# Designing a nanobody against an actinomycete response regulatory domain

The target is a response regulatory domain-containing protein from Actinomycetes, and the sequence used may be just one domain of it.

Target sequence: MPRRSFSDTLERVKPPDHRCLIVDDSSAFCLAARSVLESAGMTVVGTASTLATAVQAARSSHPDLILVDIDLGGESGFDVVEALHEDDPRLTMVLVSTHDEEDFADMVEASSAIGFLPKFELSADRILQIMSRNGDGA

The binder is a nanobody of 117 residues, numbered sequentially along the chain, without an antibody numbering scheme.

Starting nanobody: DVQLVESGGGVVQPGGSLRLSCVASGYTYSISVVGWYRQAPGKEREKVAHISRTGSTSYADSAKGRFTISRDESKNTVYLQMNSLRPEDTAAYYCRAEVFSEIKSYWGQGTLVTVSS

Folding the sequences together gives this model.
């Protein structure tokens, strides 16, 4: 029998509250993602739709997790990730897209993001799995 | 567009060394990461090493301690120094550039490395 982490299953103790920034140019996605994440006990501290506003929001709201859409209309989410990383190398960033991970796997690995998540798989559990594999020490 | 040309492959004996070069041309200022990959006959292509424009490096486990990736920005060239070569390092070696601003990758044509006695 595996040991229970469980232990906490008696009344569903909430995990530590993560402070999430969402970088996406789709208002509909930002709203849906906020609902999913907040239902799981995370806090969405802001949204941004451009590289410049993402950097500003990260500086002012101090997120510990940033979701970054790969395609931001006229800008690349990969550029956003690298700009945020250059500004603060401790930031934890996950790239998201409507496309499958296979389309971007090598590029994601070469980036400063810790992982990738297709938008249709967005959930707090999937994000926490990605974060735990990377052992964020910040 | 970005074009990549690899060179430096050849035939060496086990324990030998080779230095591969990847020369980039075209819109080289847009390149965010350059990596080396290899593919042995009948096997899938695998990462060997990559280097970012800021100089951050990453290595596959099979390369750590034996291979060194480096960059000479003035020549638009990325090198892979391969030491202590083994027969299992025999493969076609490919250079790949990631252009984050365009969400695009570019491949070179490859250079063959054969390690045999």

The target site spans two helical stretches and nearby loops, mixing nonpolar residues (Ile70, Phe78, Phe104, Met107, Ala110) with acidic ones (Glu82, Asp106, Glu109). The starting nanobody meets it mainly through its CDR3 loop. All structures and binding changes here are computed, not measured. Each design alters the best one so far, called the working design.

## 1. S32A, E98R, V99S and E102S

Are these swaps together enhancing, neutral or detrimental for affinity?

Prediction: Enhancing, so this becomes the working design.

In CDR3, Glu98 only packed against the target's Met107. Arg98 keeps that contact, forms a salt bridge with the target's Asp106 and hydrogen-bonds to the backbone of its Asp103. In CDR1, Ala32 gains contact with Met107. Ser99 only grazes the target, and position 102 still makes no lasting contact.

The pose shifts: the binder's Val33 moves from Ala110 to Asp106 and Met107, Ser52 gains a hydrogen bond to Glu109, and Lys47 and His50 lose their contacts. Shedding two negative charges and adding a positive one plausibly suits this acidic surface, though no single swap can take the credit.

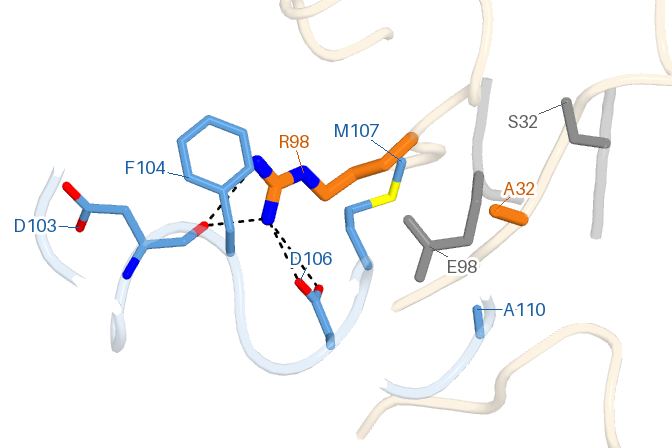
E98R and S32A beside the target's Asp103, Asp106 and Met107, with old side chains gray, new ones orange and target residues blue. In every panel, a dashed line is a polar contact in that particular model; the text goes by what most predictions agree on, which may be fewer bonds.

## 2. S101D

Which binds more tightly, the S101D variant or the working design?

Prediction: The working design.

Serine and aspartate at this CDR3 position both just brush the target's Ser76 and Asp79. The contacts do not explain the loss, but repulsion from Asp79 is a reasonable guess.

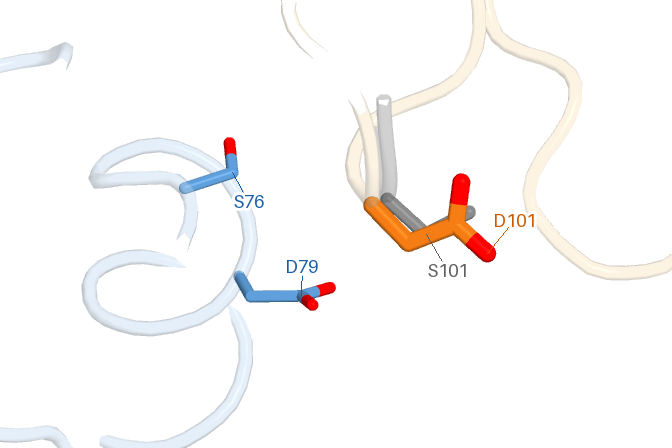
S101D near the target's Ser76 and Asp79.

## 3. V33L, S99D, F100W and S101Y

Would ordering this variant give you a better binder?

Prediction: No, a worse one.

The binder's Phe100 lay against the target's Phe78, Glu82, Met107, Ala110 and Ser111, with a backbone hydrogen bond to Ser76. In a shifted pose, Trp100 keeps Phe78 but loses that bond and turns toward Ile70, Asp71, Glu75 and Ser76. Leu33 adds contact with Ala110, Tyr101 meets Asp71, and Asp99 remains peripheral. The larger ring may not fit where phenylalanine sat, although any of the swaps could contribute.

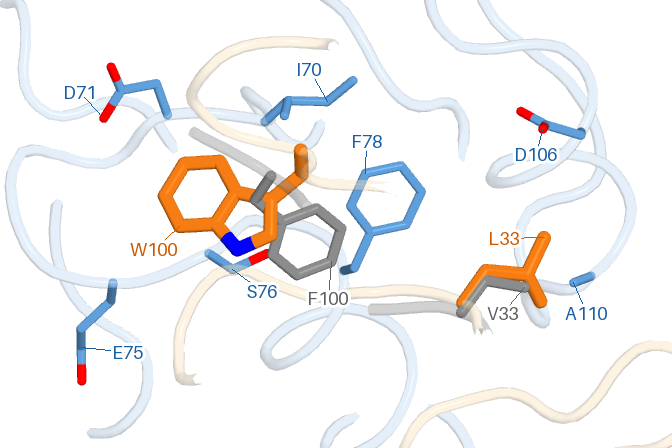
F100W and V33L, with the old binder laid onto the new pose, near the target's Ile70, Phe78, Asp106 and Ala110.

## 4. V33A

Does the V33A variant bind more or less avidly than the working design?

Prediction: Far less avidly.

Val33 in CDR1 rests on the target's Asp106 and Met107. With alanine there, the model finds no reliable binding arrangement. Since only two methyl groups are removed, valine's packing appears to be an important support.

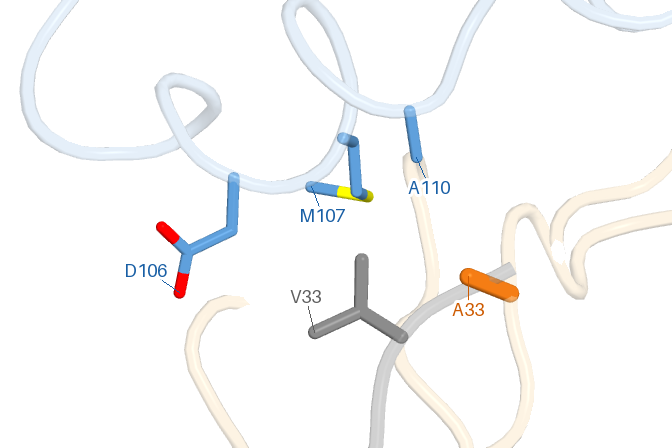
V33A beside the target's Asp106, Met107 and Ala110.

## 5. R53L

How does R53L affect the thermodynamic favourability of binding?

Prediction: It goes down.

Arg53 in CDR2 forms a salt bridge with the target's Glu82 and a hydrogen bond to the Ala110 backbone. Leucine can do neither and finds no lasting contact, which probably explains the decline. The binder's Ser52 and Thr54 also lose hydrogen bonds to Glu109, while His50 gains one.

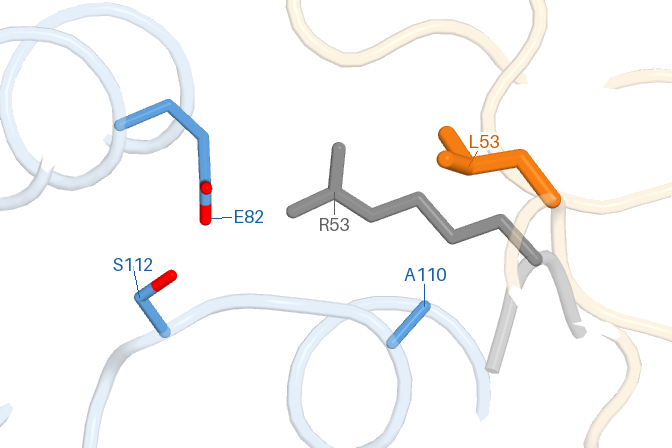
R53L near the target's Glu82, Ala110 and Ser112.

## 6. S52L

Is S52L enhancing, neutral or detrimental for affinity?

Prediction: Enhancing, and the swap is carried forward.

Ser52 in CDR2 hydrogen-bonded to the target's Glu109 and touched Ala110. Leu52 lies across Asp106, Glu109 and Ala110. Its broader packing seems to outweigh the loss of two hydrogen bonds to Glu109, one from Ser52 and one from the binder's Thr54. Even acidic side chains have carbon stems for a leucine to rest on.

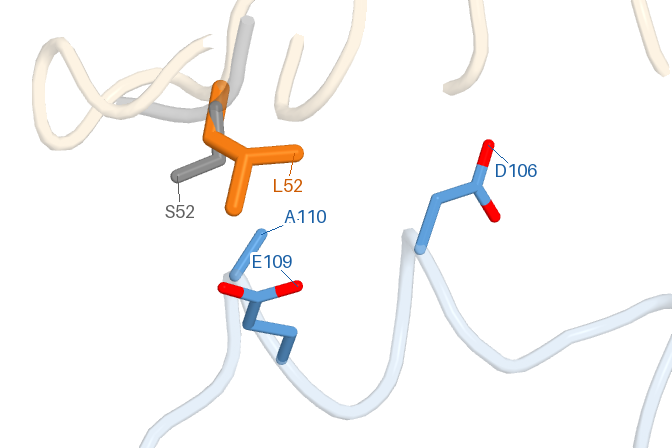
S52L beside the target's Asp106, Glu109 and Ala110.

## 7. L52R, R53K, S99G and S102E

Which binds more tightly, this variant or the working design?

Prediction: The working design, by a wide margin.

No trustworthy pose emerges, so the new contacts are unknown. The swaps replace the binder's Leu52 and its Arg53 partner for the target's Glu82, loosen the CDR3 backbone and restore a negative charge. Their effects cannot be separated, but adding arginine near acidic residues is evidently no guarantee.

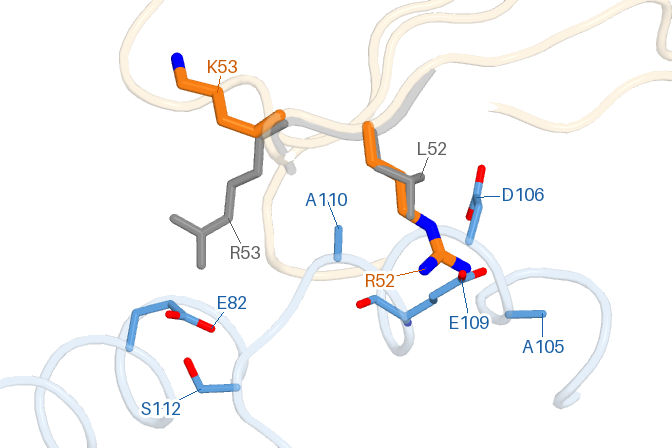
L52R and R53K, with the variant laid onto the earlier pose, near the target's Glu82, Asp106, Glu109 and Ala110.

## 8. S99V and S101M

Would ordering this pair of swaps give you a better binder?

Prediction: No, a much worse one.

Before and after, position 99 skims the target's Met107, and position 101 skims Ser76 and Asp79. Between them, however, the binder's Phe100 loses its hold on Met107. The larger neighbours may disturb how CDR3 presents that ring.

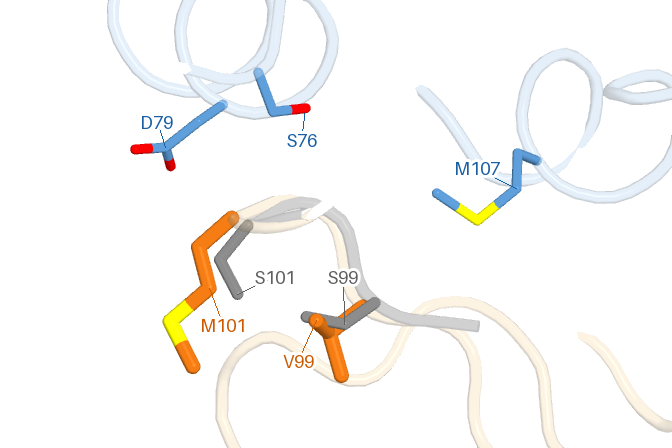
S101M and S99V near the target's Ser76, Asp79 and Met107.

## 9. S58D

Does the S58D variant bind more or less avidly than the working design?

Prediction: About equally avidly, so the working design stays.

Neither side chain at this CDR2 position makes steady contact with the target. An added negative charge seems tolerable this far from the acidic surface.

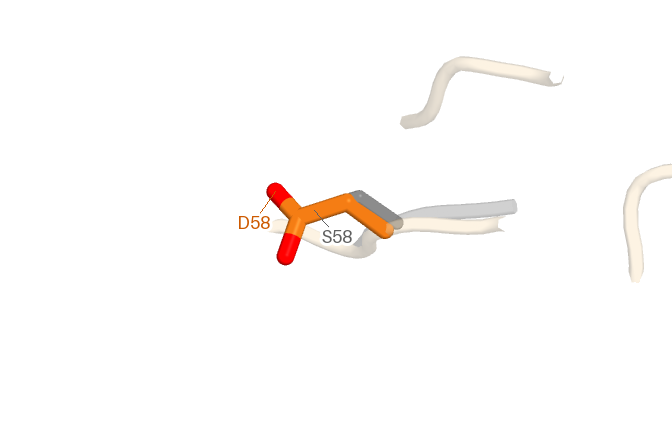
S58D, with no target residue close enough to be drawn.

## 10. S56G, R98P, F100V and S101G

How do these swaps affect the thermodynamic favourability of binding?

Prediction: It falls sharply.

The model cannot place this variant with confidence. Proline cannot reproduce Arg98's salt bridge with the target's Asp106, and valine is too small to span Phe100's contacts from Phe78 to Ser111. These are likelier causes than the loss of two marginal serines, though none is tested alone.

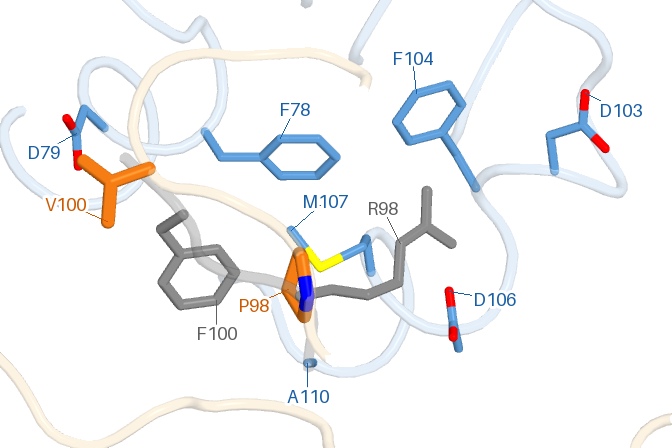
F100V and R98P, with the variant laid onto the earlier pose, near the target's Phe78, Asp106 and Met107.

## 11. L52Y and F100Y

Are these swaps together enhancing, neutral or detrimental for affinity?

Prediction: Strongly detrimental.

There is no dependable pose to inspect. Tyr52 may be too bulky for leucine's place on the target's Glu109 and Ala110, or Tyr100's hydroxyl may fit poorly between Phe78 and Met107. Either or both could be responsible.

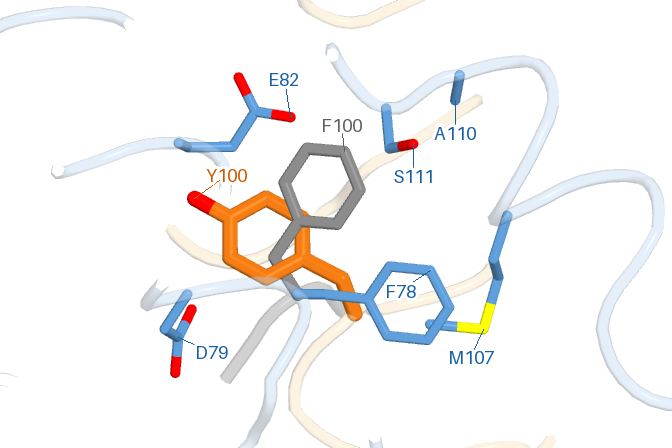
F100Y among the target's Phe78, Glu82, Met107 and Ala110.

## 12. V33P and S101I

Which binds more tightly, this variant or the working design?

Prediction: The working design, by far.

The variant has no convincing placement. It replaces Val33, which sat on the target's Asp106 and Met107, with a proline that also constrains the backbone. That fits the sensitivity seen with V33A, although bulkier Ile101 may contribute.

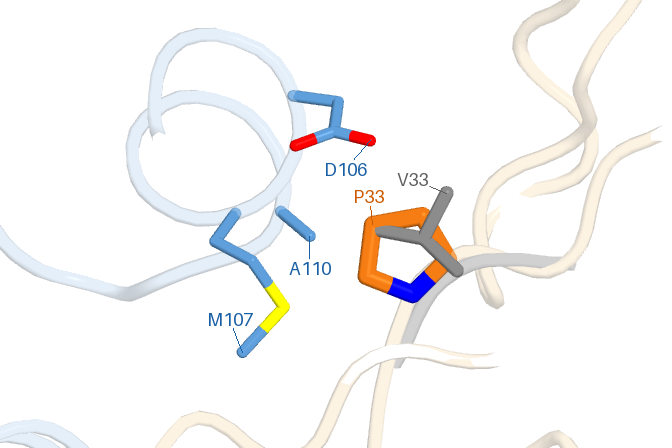
V33P, with the variant laid onto the earlier pose, near the target's Asp106, Met107 and Ala110.

## 13. V33A, L52F, S99R and I103G

Would ordering this variant give you a better binder?

Prediction: No, a far worse one.

Again the pose is unresolved. V33A was already very damaging alone, so little can be learned about Phe52 or Arg99. Glycine also removes the binder's Ile103 side chain, which had leaned on the target's Asp71 and Phe104.

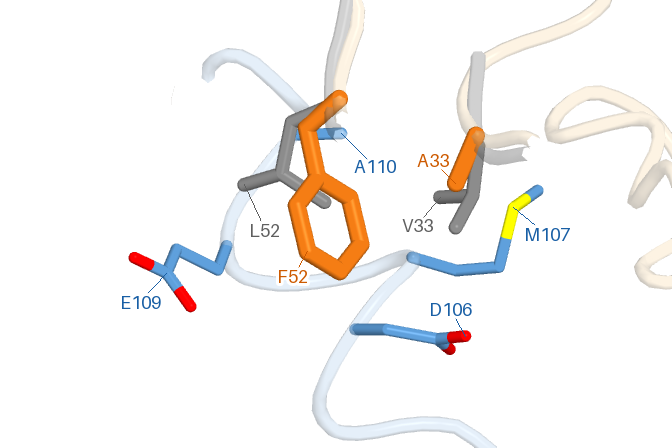
L52F and V33A, with the variant laid onto the earlier pose, near the target's Asp106, Met107, Glu109 and Ala110.

## 14. A32D

Does the A32D variant bind more or less avidly than the working design?

Prediction: Much less avidly.

Ala32 sits against the target's Met107, whereas Asp32 loses that contact and only grazes Ala110. A carboxylate probably suits this nonpolar spot poorly. A new hydrogen bond from the binder's Ser101 to Asp79 does not compensate.

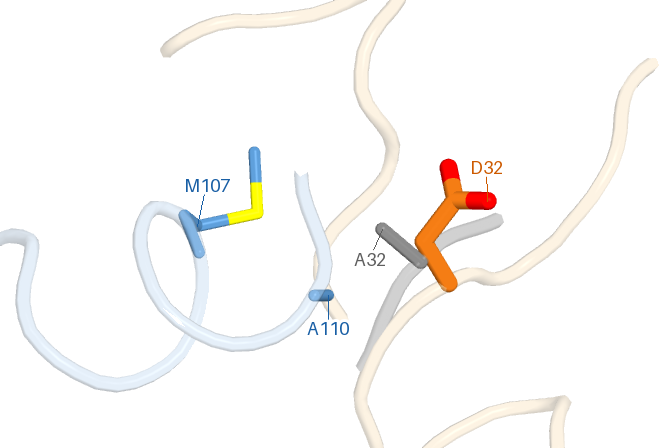
A32D near the target's Met107 and Ala110.

## 15. S102L

How does S102L affect the thermodynamic favourability of binding?

Prediction: It goes down.

Ser102 in CDR3 lightly touches the target's Ser76, and leucine makes no lasting contact. The binder's Ser101 again gains a hydrogen bond to Asp79. These small changes leave the decline unexplained.

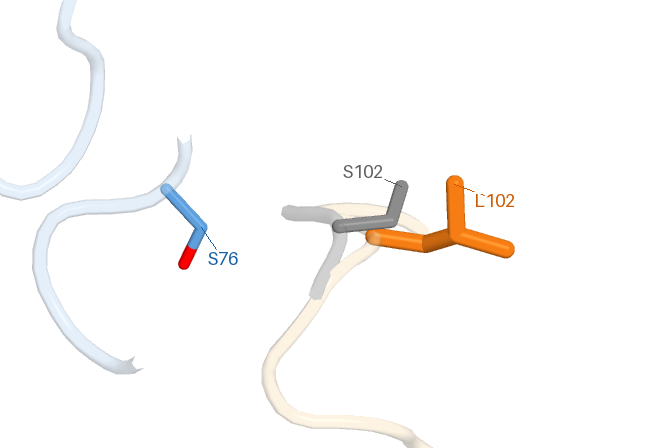
S102L near the target's Ser76.

## 16. Y29S and T54S

Are these swaps together enhancing, neutral or detrimental for affinity?

Prediction: Enhancing, so both are kept.

Position 29 in CDR1 has no steady target contact before or after, and Ser54 in CDR2 gives up threonine's faint touch on the target's Ala110. The contacts explain neither the gain nor which swap supplies it.

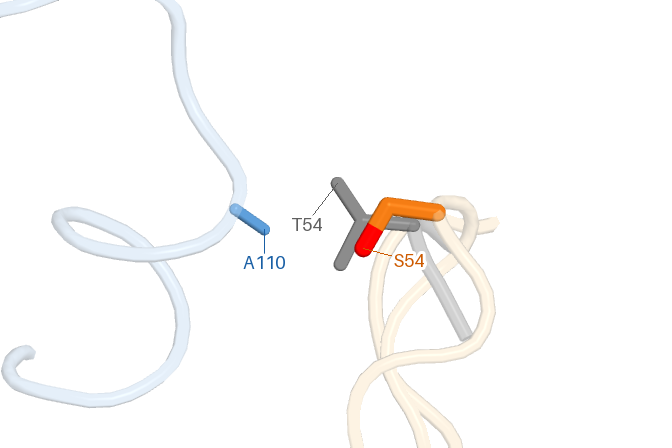
T54S near the target's Ala110.

## What this target wants from a binder

Design 16 is the best overall, with a confidently modelled interface and far better predicted binding than the start. It carries Y29S, S32A, S52L, T54S, E98R, V99S and E102S.

Final nanobody: DVQLVESGGGVVQPGGSLRLSCVASGYTSSIAVVGWYRQAPGKEREKVAHILRSGSTSYADSAKGRFTISRDESKNTVYLQMNSLRPEDTAAYYCRARSFSSIKSYWGQGTLVTVSS

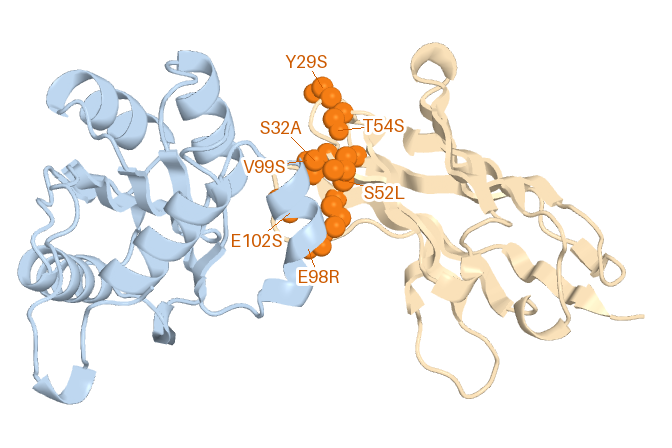
The final complex, with the target pale blue, the binder pale orange and side chains that differ from the start as orange spheres.

The predictions favor nonpolar packing around the target's Met107 and Ala110. On the binder, that means small Ala32, branched Val33 and Leu52, and the ring of Phe100 reaching from Phe78 to Met107. The binder's Ile103 covers Ile70, Asp71 and Phe104, while His50 touches Asp106. Positive charge is favored where it meets a partner, as Arg98 does with Asp106. Arginine is also preferred to leucine at 53, although its Glu82 salt bridge is not among the final design's main contacts.

The predictions argue against aspartate at binder positions 32 and 101, alanine at 33 and leucine at 102. They also favor keeping Phe100 and the serines at 99 and 101, though most alternatives there were tried only alongside other swaps.